Substitutions in a minibinder against phosphoribosyl-ATP pyrophosphatase

The target was bacterial phosphoribosyl-ATP pyrophosphatase.

Target sequence: MGVSKKLTKKDYKFLIELEELLYERKEDMPKGSYTTSMYKKGLDKIAQKVGEEAVETVIASKNEGDGETIAEAADLMFHLMLLLAEKEIPMHKVIKLLRKRHSKGDHKHIGE

Starting binder: SKEKEKRDYADNKRFHKKAVALYKKADEEKDPAKKKAIIDELLGVAEEIEKLGKEDPSNPILLLIAKFGYFQVSLLRKQ

Backbone model:
Amino acid sequence: MGVSKKLTKKDYKFLIELEELLYERKEDMPKGSYTTSMYKKGLDKIAQKVGEEAVETVIASKNEGDGETIAEAADLMFHLMLLLAEKEIPMHKVIKLLRKRHSKGDHKHIGE
Amino acid sequence: SKEKEKRDYADNKRFHKKAVALYKKADEEKDPAKKKAIIDELLGVAEEIEKLGKEDPSNPILLLIAKFGYFQVSLLRKQ
């Protein structure tokens, strides 16, 4: 059933590279970079953007077709990764928790 | 109905974009008096959206948008 829709090796390699870039940008702070402006503004601004994109994703989900939902979901994922990087939380810790919840069973922790 | 769902989507999108635009405008404003005026406008928009949401429980996204608007006001006043 959705096997043809699986993430590819290229896809999750990109997620690794994106996280690395977000941490790199935190150190380098290159001029004209969106990420530089967000890091300079700080956690409150980054959190506002996460909320903004989350609301936009909810709104988009009520639209016909996939395109708007995909666009807003991408924006939400990016800003969530940016928030994690701002707080110096590695993405693997988030994934590890999801894996732990799943492995403890479908009965209790993932809304079986 | 489908017509109501389309109207709700359009309304939700319009209201949220208005709040986001006001937030950005206030966030970029350096004059304290002008900034305060924009924050007050955003608060009024959030209050309007909340009223509409309470009047129409079939579009609960309005209340979500209103709550986010109040959060935006709070962030701006913290600055």
């Amino acid at each position: 059933m959705g096997v043809s829709k699986k993430l590819t090796k290229k896809d999750y390699k990109f997620l690794i590279e994106l996280e690395e870039l977000l941490y790199e940008r935190k150190e380098d702070m290159p001029k004209g970079s969106y990420t530089t402006s967000m890091y300079k503004k700080g956690l409150d601004k980054i959190a506002q953007k996460v909320g903004e994109e989350a609301v936009e994703t909810v709104i988009a989900s009520k639209n016909e077709g996939d395109g708007e939902t995909i666009a807003e979901a991408a924006d939400l994922m990016f800003h969530l990764m940016l928030l994690l990087a701002e707080k110096e939380i590695p993405m693997h810790k988030v994934i590890k928790l999801l894996r732990k919840r799943h492995s403890k069973g479908d009965h209790k922790h993932i809304g079986e | 109905s489908k017509e109501k769902e389309k109207r709700d989507y359009a309304d939700n999108k319009r209201f949220h974009k208005k709040a986001v635009a006001l937030y950005k405008k206030a966030d970029e404003e350096k004059d304290p008096a002008k900034k305060k005026a924009i924050i007050d406008e955003l608060l009024g928009v959030a209050e309007e959206i909340e009223k509409l949401g309470k009047e129409d429980p079939s579009n609960p996204i309005l209340l979500l948008i209103a709550k986010f608007g109040y959060f935006q006001v709070s962030l701006l006043r913290k600055q």

All structures and effects described here were computed, and none was confirmed by experiment.

The binder mutant Tyr9→Met + Ile61→Leu was predicted to weaken binding greatly. In helix 1, Tyr9 had rested against target Ile59, Asn63 and Glu68, hydrogen bonding to the latter two, whereas methionine only touched Asn63. In helix 3, Leu61 kept the contacts with target Val58 and Lys62 and added Ile59. Losing the tyrosine's ring and hydroxyl was a plausible cause, but the paired substitutions could not be separated. The starting design remained the parent.

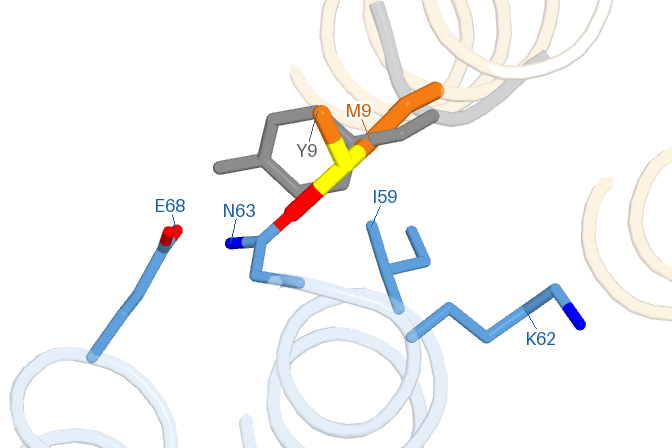
Tyr9→Met, with the old side chain in gray, the new one in orange, and target Ile59, Lys62, Asn63 and Glu68 in blue. Dashes in these pictures mark polar contacts in a single prediction; a bond that most other predictions lack is treated as absent in the text.

Lys24→His + Ser74→Gly was expected to be a stronger binder and became the parent. Lys24, in helix 1, had made no lasting contact, while histidine hydrogen bonded to target Lys45 and Glu52. Its ring can both donate and accept hydrogen bonds, which may suit a spot between opposite charges. Position 74 in helix 3 engaged the target in neither form, though nearby binder Gln72 gained a hydrogen bond to target Gln48. Either substitution could have contributed.

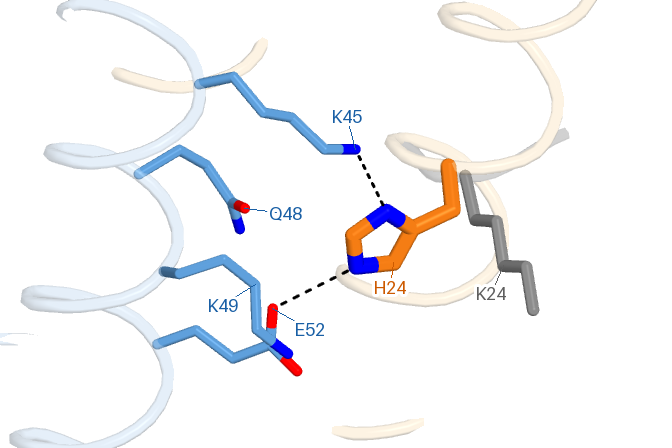
Lys24→His beside target Lys45, Gln48, Lys49 and Glu52.

Lys67→Gly was predicted to strengthen binding and was carried forward with His24 and Gly74. Neither residue at this helix 3 position had a stable contact with the target, so the contacts did not explain the gain.

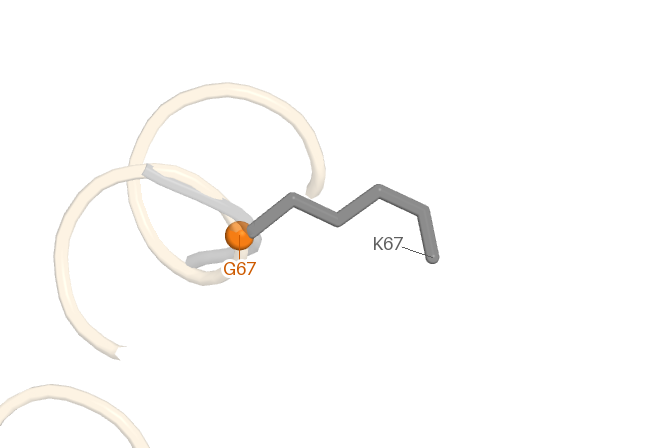
Lys67→Gly, with no target residue near enough to draw.

With His16→Thr + Leu75→Ile, predicted binding was much weaker. His16 in helix 1 had hydrogen bonded to the backbone of target Glu52 and lain against Val55, Glu56 and Ile59. The shorter threonine reached only Ile59, and binder His24 also lost its bond to target Glu52. Ile75 in helix 3 preserved leucine's contacts with target Asp44 and Gln48, which made position 16 the likelier cause without isolating it.

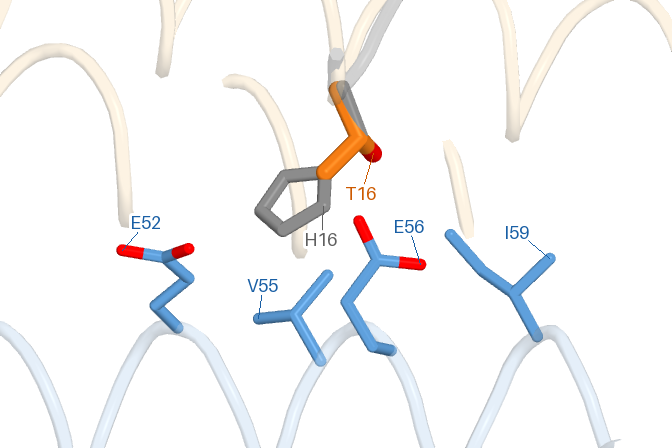
His16→Thr beside target Glu52, Val55, Glu56 and Ile59.

Phe71→Met was predicted to be harmful. The phenylalanine in helix 3 had only grazed target Gln48, and methionine made no persistent contact. So small a change at the interface suggested that the ring mattered indirectly, perhaps by supporting neighboring binder side chains.

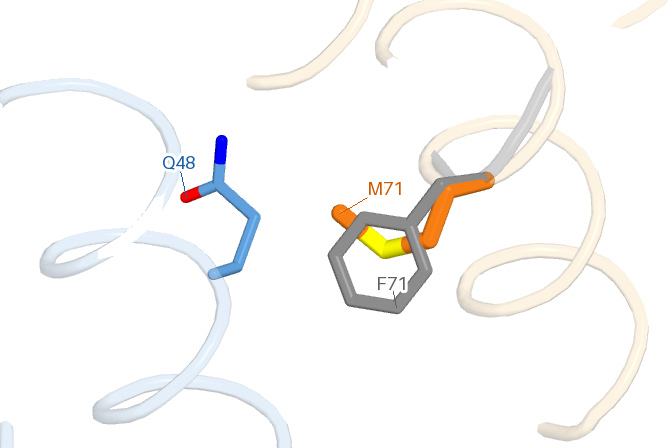
Phe71→Met near target Gln48.

Phe68→Tyr was predicted to be severely damaging. In helix 3, Phe68 had lain across target Gln48, Gly51, Glu52 and Val55, where the glycine leaves room for a flat ring. Tyrosine stayed there and added hydrogen bonds to the target's Gln48 side chain and the backbone of Gln48 and Glu52. Fitting a hydroxyl so close to the target helix may have cost more in crowding and lost hydration than those bonds returned.

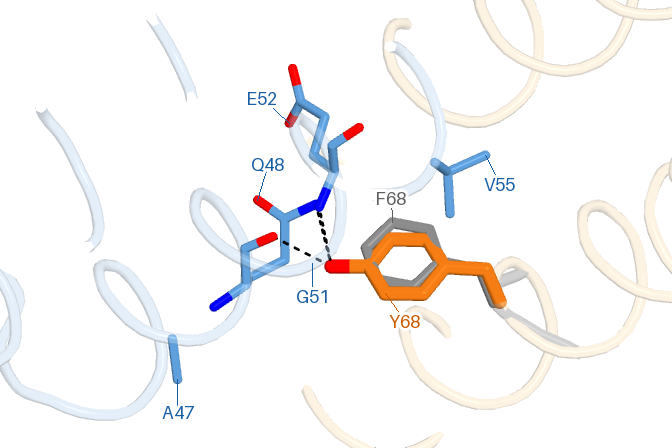
Phe68→Tyr with target Ala47, Gln48, Gly51, Glu52 and Val55.

The Phe71→Leu mutant was expected to be a far weaker binder than the parent. Like methionine, leucine lost the faint contact with target Gln48. Hydrophobic character alone apparently could not replace the ring, though the contacts did not show why leucine fared worse.

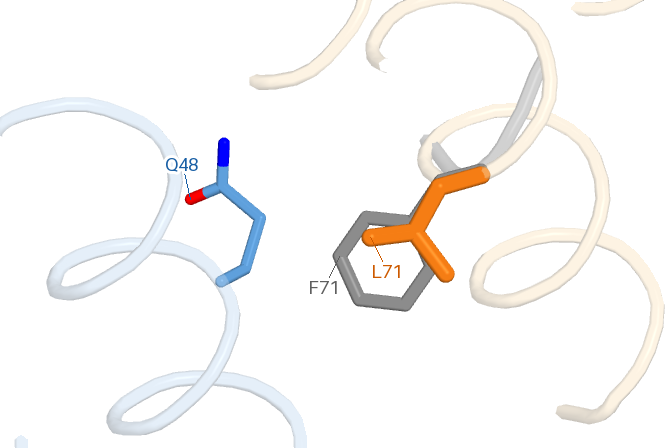
Phe71→Leu near target Gln48.

Leu64→Val was predicted to weaken binding. From helix 3, leucine had nestled against target Val55 and Val58, while valine merely brushed Val55. One carbon shorter, it probably lacked the reach to cover this hydrophobic patch.

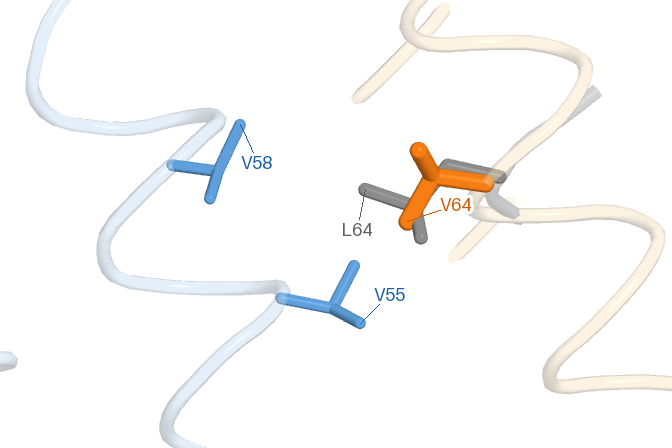
Leu64→Val with target Val55 and Val58.

For Phe71→Asn, predicted binding was far weaker. The small polar side chain had no steady partner on the target. Elsewhere, binder Tyr23 picked up a contact with target Lys45, and binder His16 lost its bond to the backbone of target Glu52. These shifts fitted the idea that Phe71 helped position other residues.

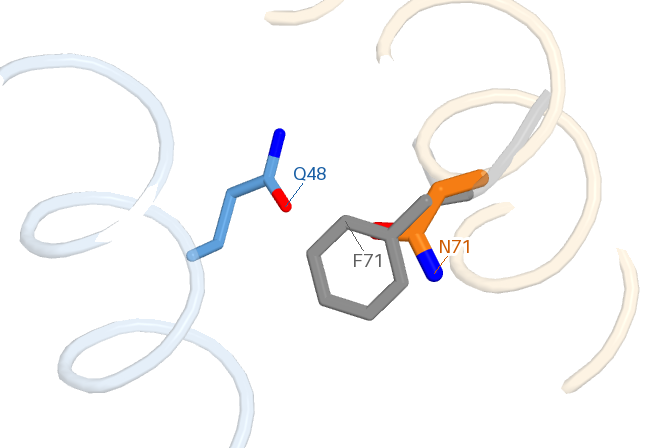
Phe71→Asn near target Gln48.

Tyr23→Gln + Leu75→Ile was predicted to be very harmful. Gln23 in helix 1 still met target Gln48, as tyrosine had, but Ile75 lost that residue and kept only target Asp44. Binder His16 also lost its hydrogen bond to the target's Glu52 backbone, and binder His24 its bonds to target Lys45 and Glu52. Each substitution's share of the damage was unclear.

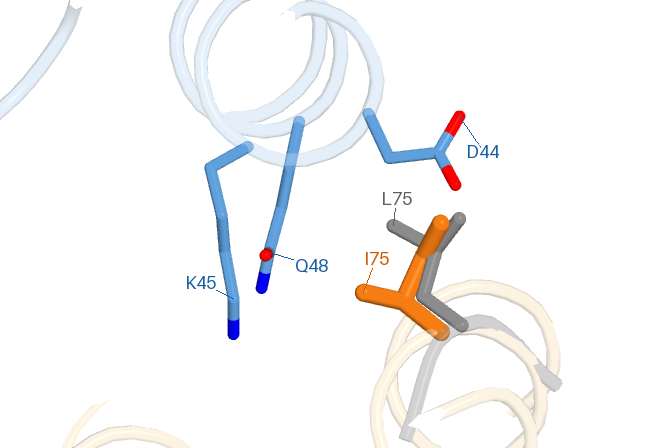
Leu75→Ile with target Asp44, Lys45 and Gln48.

Tyr9→Ser was expected to give a weaker binder. Serine retained a hydrogen bond to target Asn63 but gave up the bond to Glu68 and all of the ring's packing, including that against target Ile59. A hydroxyl alone seemed insufficient without a large ring to extend its reach and cover the surface.

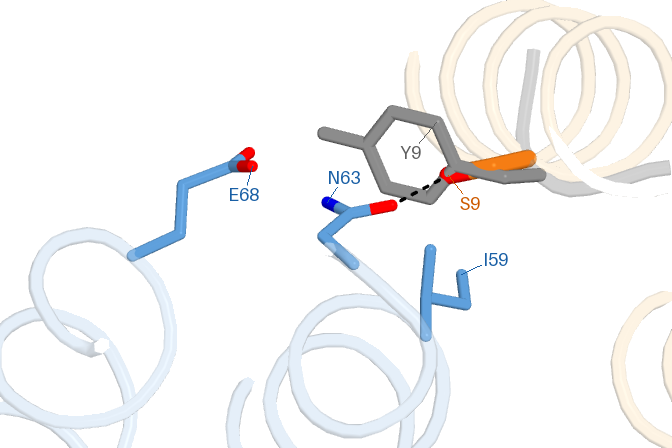
Tyr9→Ser with target Ile59, Asn63 and Glu68.

Tyr23→Leu was predicted to weaken binding sharply. Leucine still leaned on target Gln48, yet binder His16 and His24 again lost their hydrogen bonds to the target. Because this substitution came alone, it suggested that the tyrosine helped organize the surrounding interface.

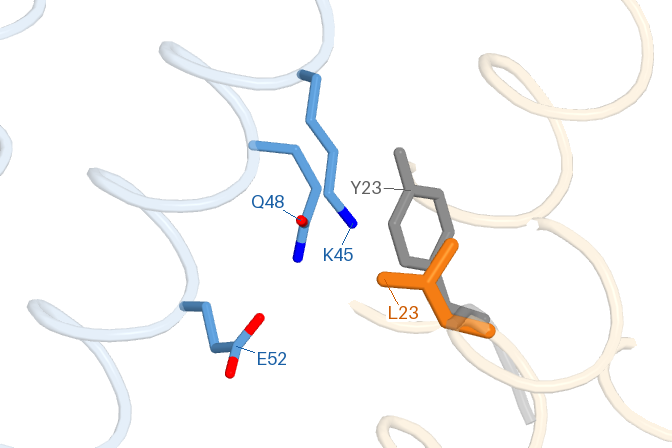
Tyr23→Leu with target Lys45, Gln48 and Glu52.

Predicted binding was much weaker for Lys6→His + Ile61→Arg. Position 6 in helix 1 only skimmed target Glu64 before and after. Arg61 kept isoleucine's contacts and hydrogen bonded to target Ser61 and the Val58 backbone, but it placed a positive charge beside target Lys62. Binder Tyr9 also stopped packing against target Glu68. Repulsion was a reasonable explanation, although a role for His6 could not be excluded.

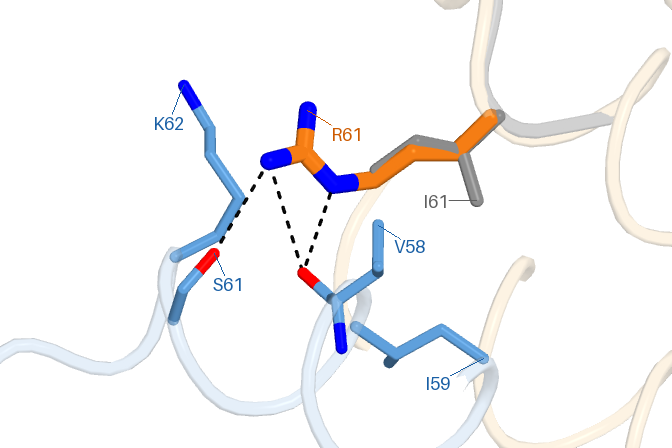
Ile61→Arg with target Val58, Ile59, Ser61 and Lys62.

Gln72→Thr was predicted to be tolerated, with about the same result as the parent, and was not kept. The hydrogen bond from this helix 3 position to target Gln48 gave way to a glancing contact, implying that the bond contributed little.

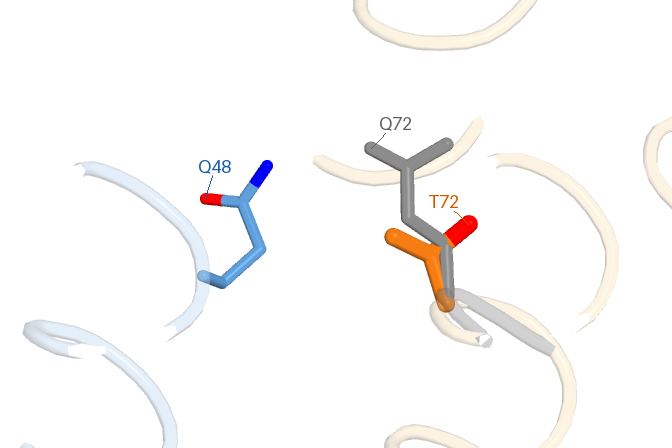
Gln72→Thr near target Gln48.

Tyr23→Arg was predicted to be highly damaging. Arginine maintained the contact with target Gln48 but brought its charge close to target Lys45, and the hydrogen bonds from binder His16 and His24 disappeared. Repulsion may have compounded the loss of the ring, though uncharged leucine had also fared badly.

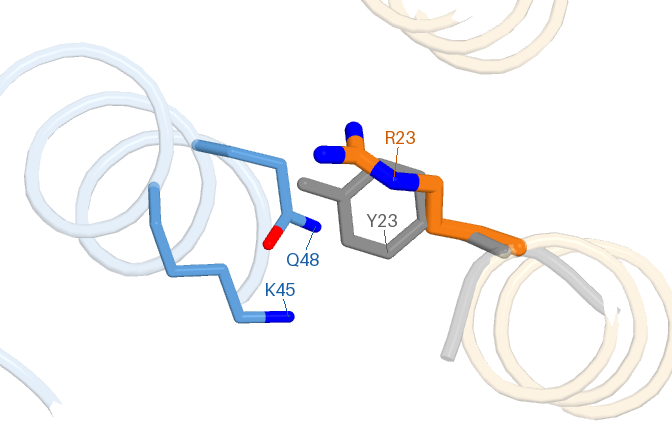
Tyr23→Arg with target Lys45 and Gln48.

Tyr23→Asp + Asp27→Tyr left predicted binding about unchanged, so the parent was retained. Asp23 formed a salt bridge with target Lys45 and a hydrogen bond to Gln48. One turn along helix 1, position 27 traded salt bridges with target Lys41 and Lys45 for packing against Lys41. Binder His16 and His24 lost their hydrogen bonds, as in the other Tyr23 mutants. The new contacts may have compensated, but neither substitution was tested alone.

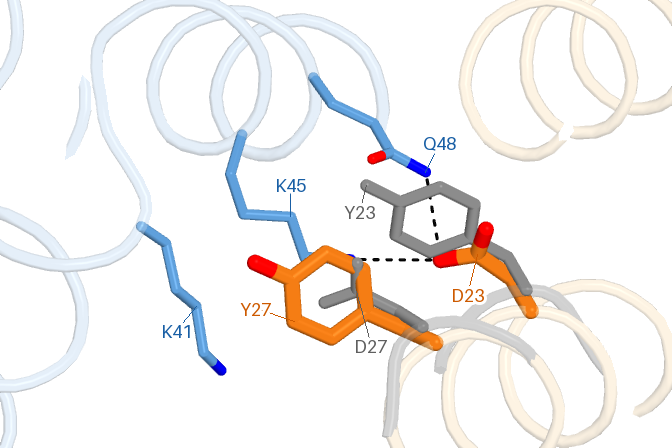
Tyr23→Asp + Asp27→Tyr with target Lys41, Lys45 and Gln48.

The best design overall carried Lys24→His + Lys67→Gly + Ser74→Gly. It was predicted to bind far more strongly than the starting design, and its interface was modeled with confidence.

Final binder: SKEKEKRDYADNKRFHKKAVALYHKADEEKDPAKKKAIIDELLGVAEEIEKLGKEDPSNPILLLIAGFGYFQVGLLRKQ

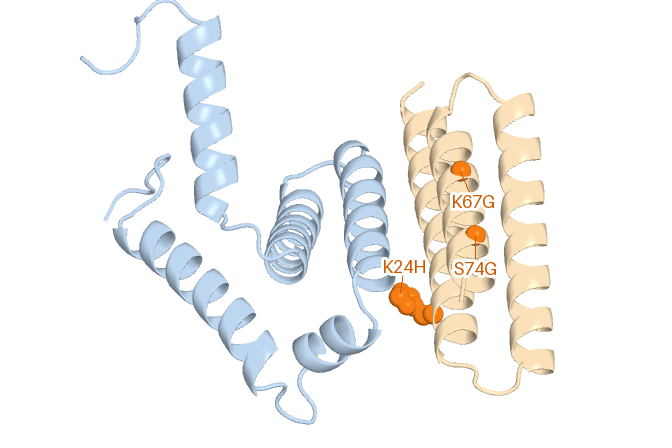
The whole final complex, with the target in pale blue, the binder in pale orange, and side chains that differ from the start as orange spheres.

Against this target, the predictions favored hydrophobic side chains along binder helix 3: phenylalanine at 68 over target Gly51 and Val55, and leucine at 64 reaching target Val55 and Val58, with binder Ile61, Ile65 and Leu75 alongside. They also favored phenylalanine at 71 and glycine at 67, despite little or no direct contact.

On helix 1, they favored rings able to hydrogen bond: Tyr9 at target Asn63 and Glu68, His16 at the target's Glu52 backbone, and His24 between target Lys45 and Glu52, although the evidence for both histidines came from double mutants. Binder Tyr23 appeared to support that arrangement, and only aspartate, paired with Tyr27, replaced it without a predicted loss. Both versions kept an acidic side chain next to target Lys45.

The predictions argued against shortening binder residues 9, 16 or 64, adding a hydroxyl at 68, removing the ring at 71, or putting arginine beside target Lys45 or Lys62. Extra hydrogen bonds were not, on their own, a reliable sign of stronger predicted binding.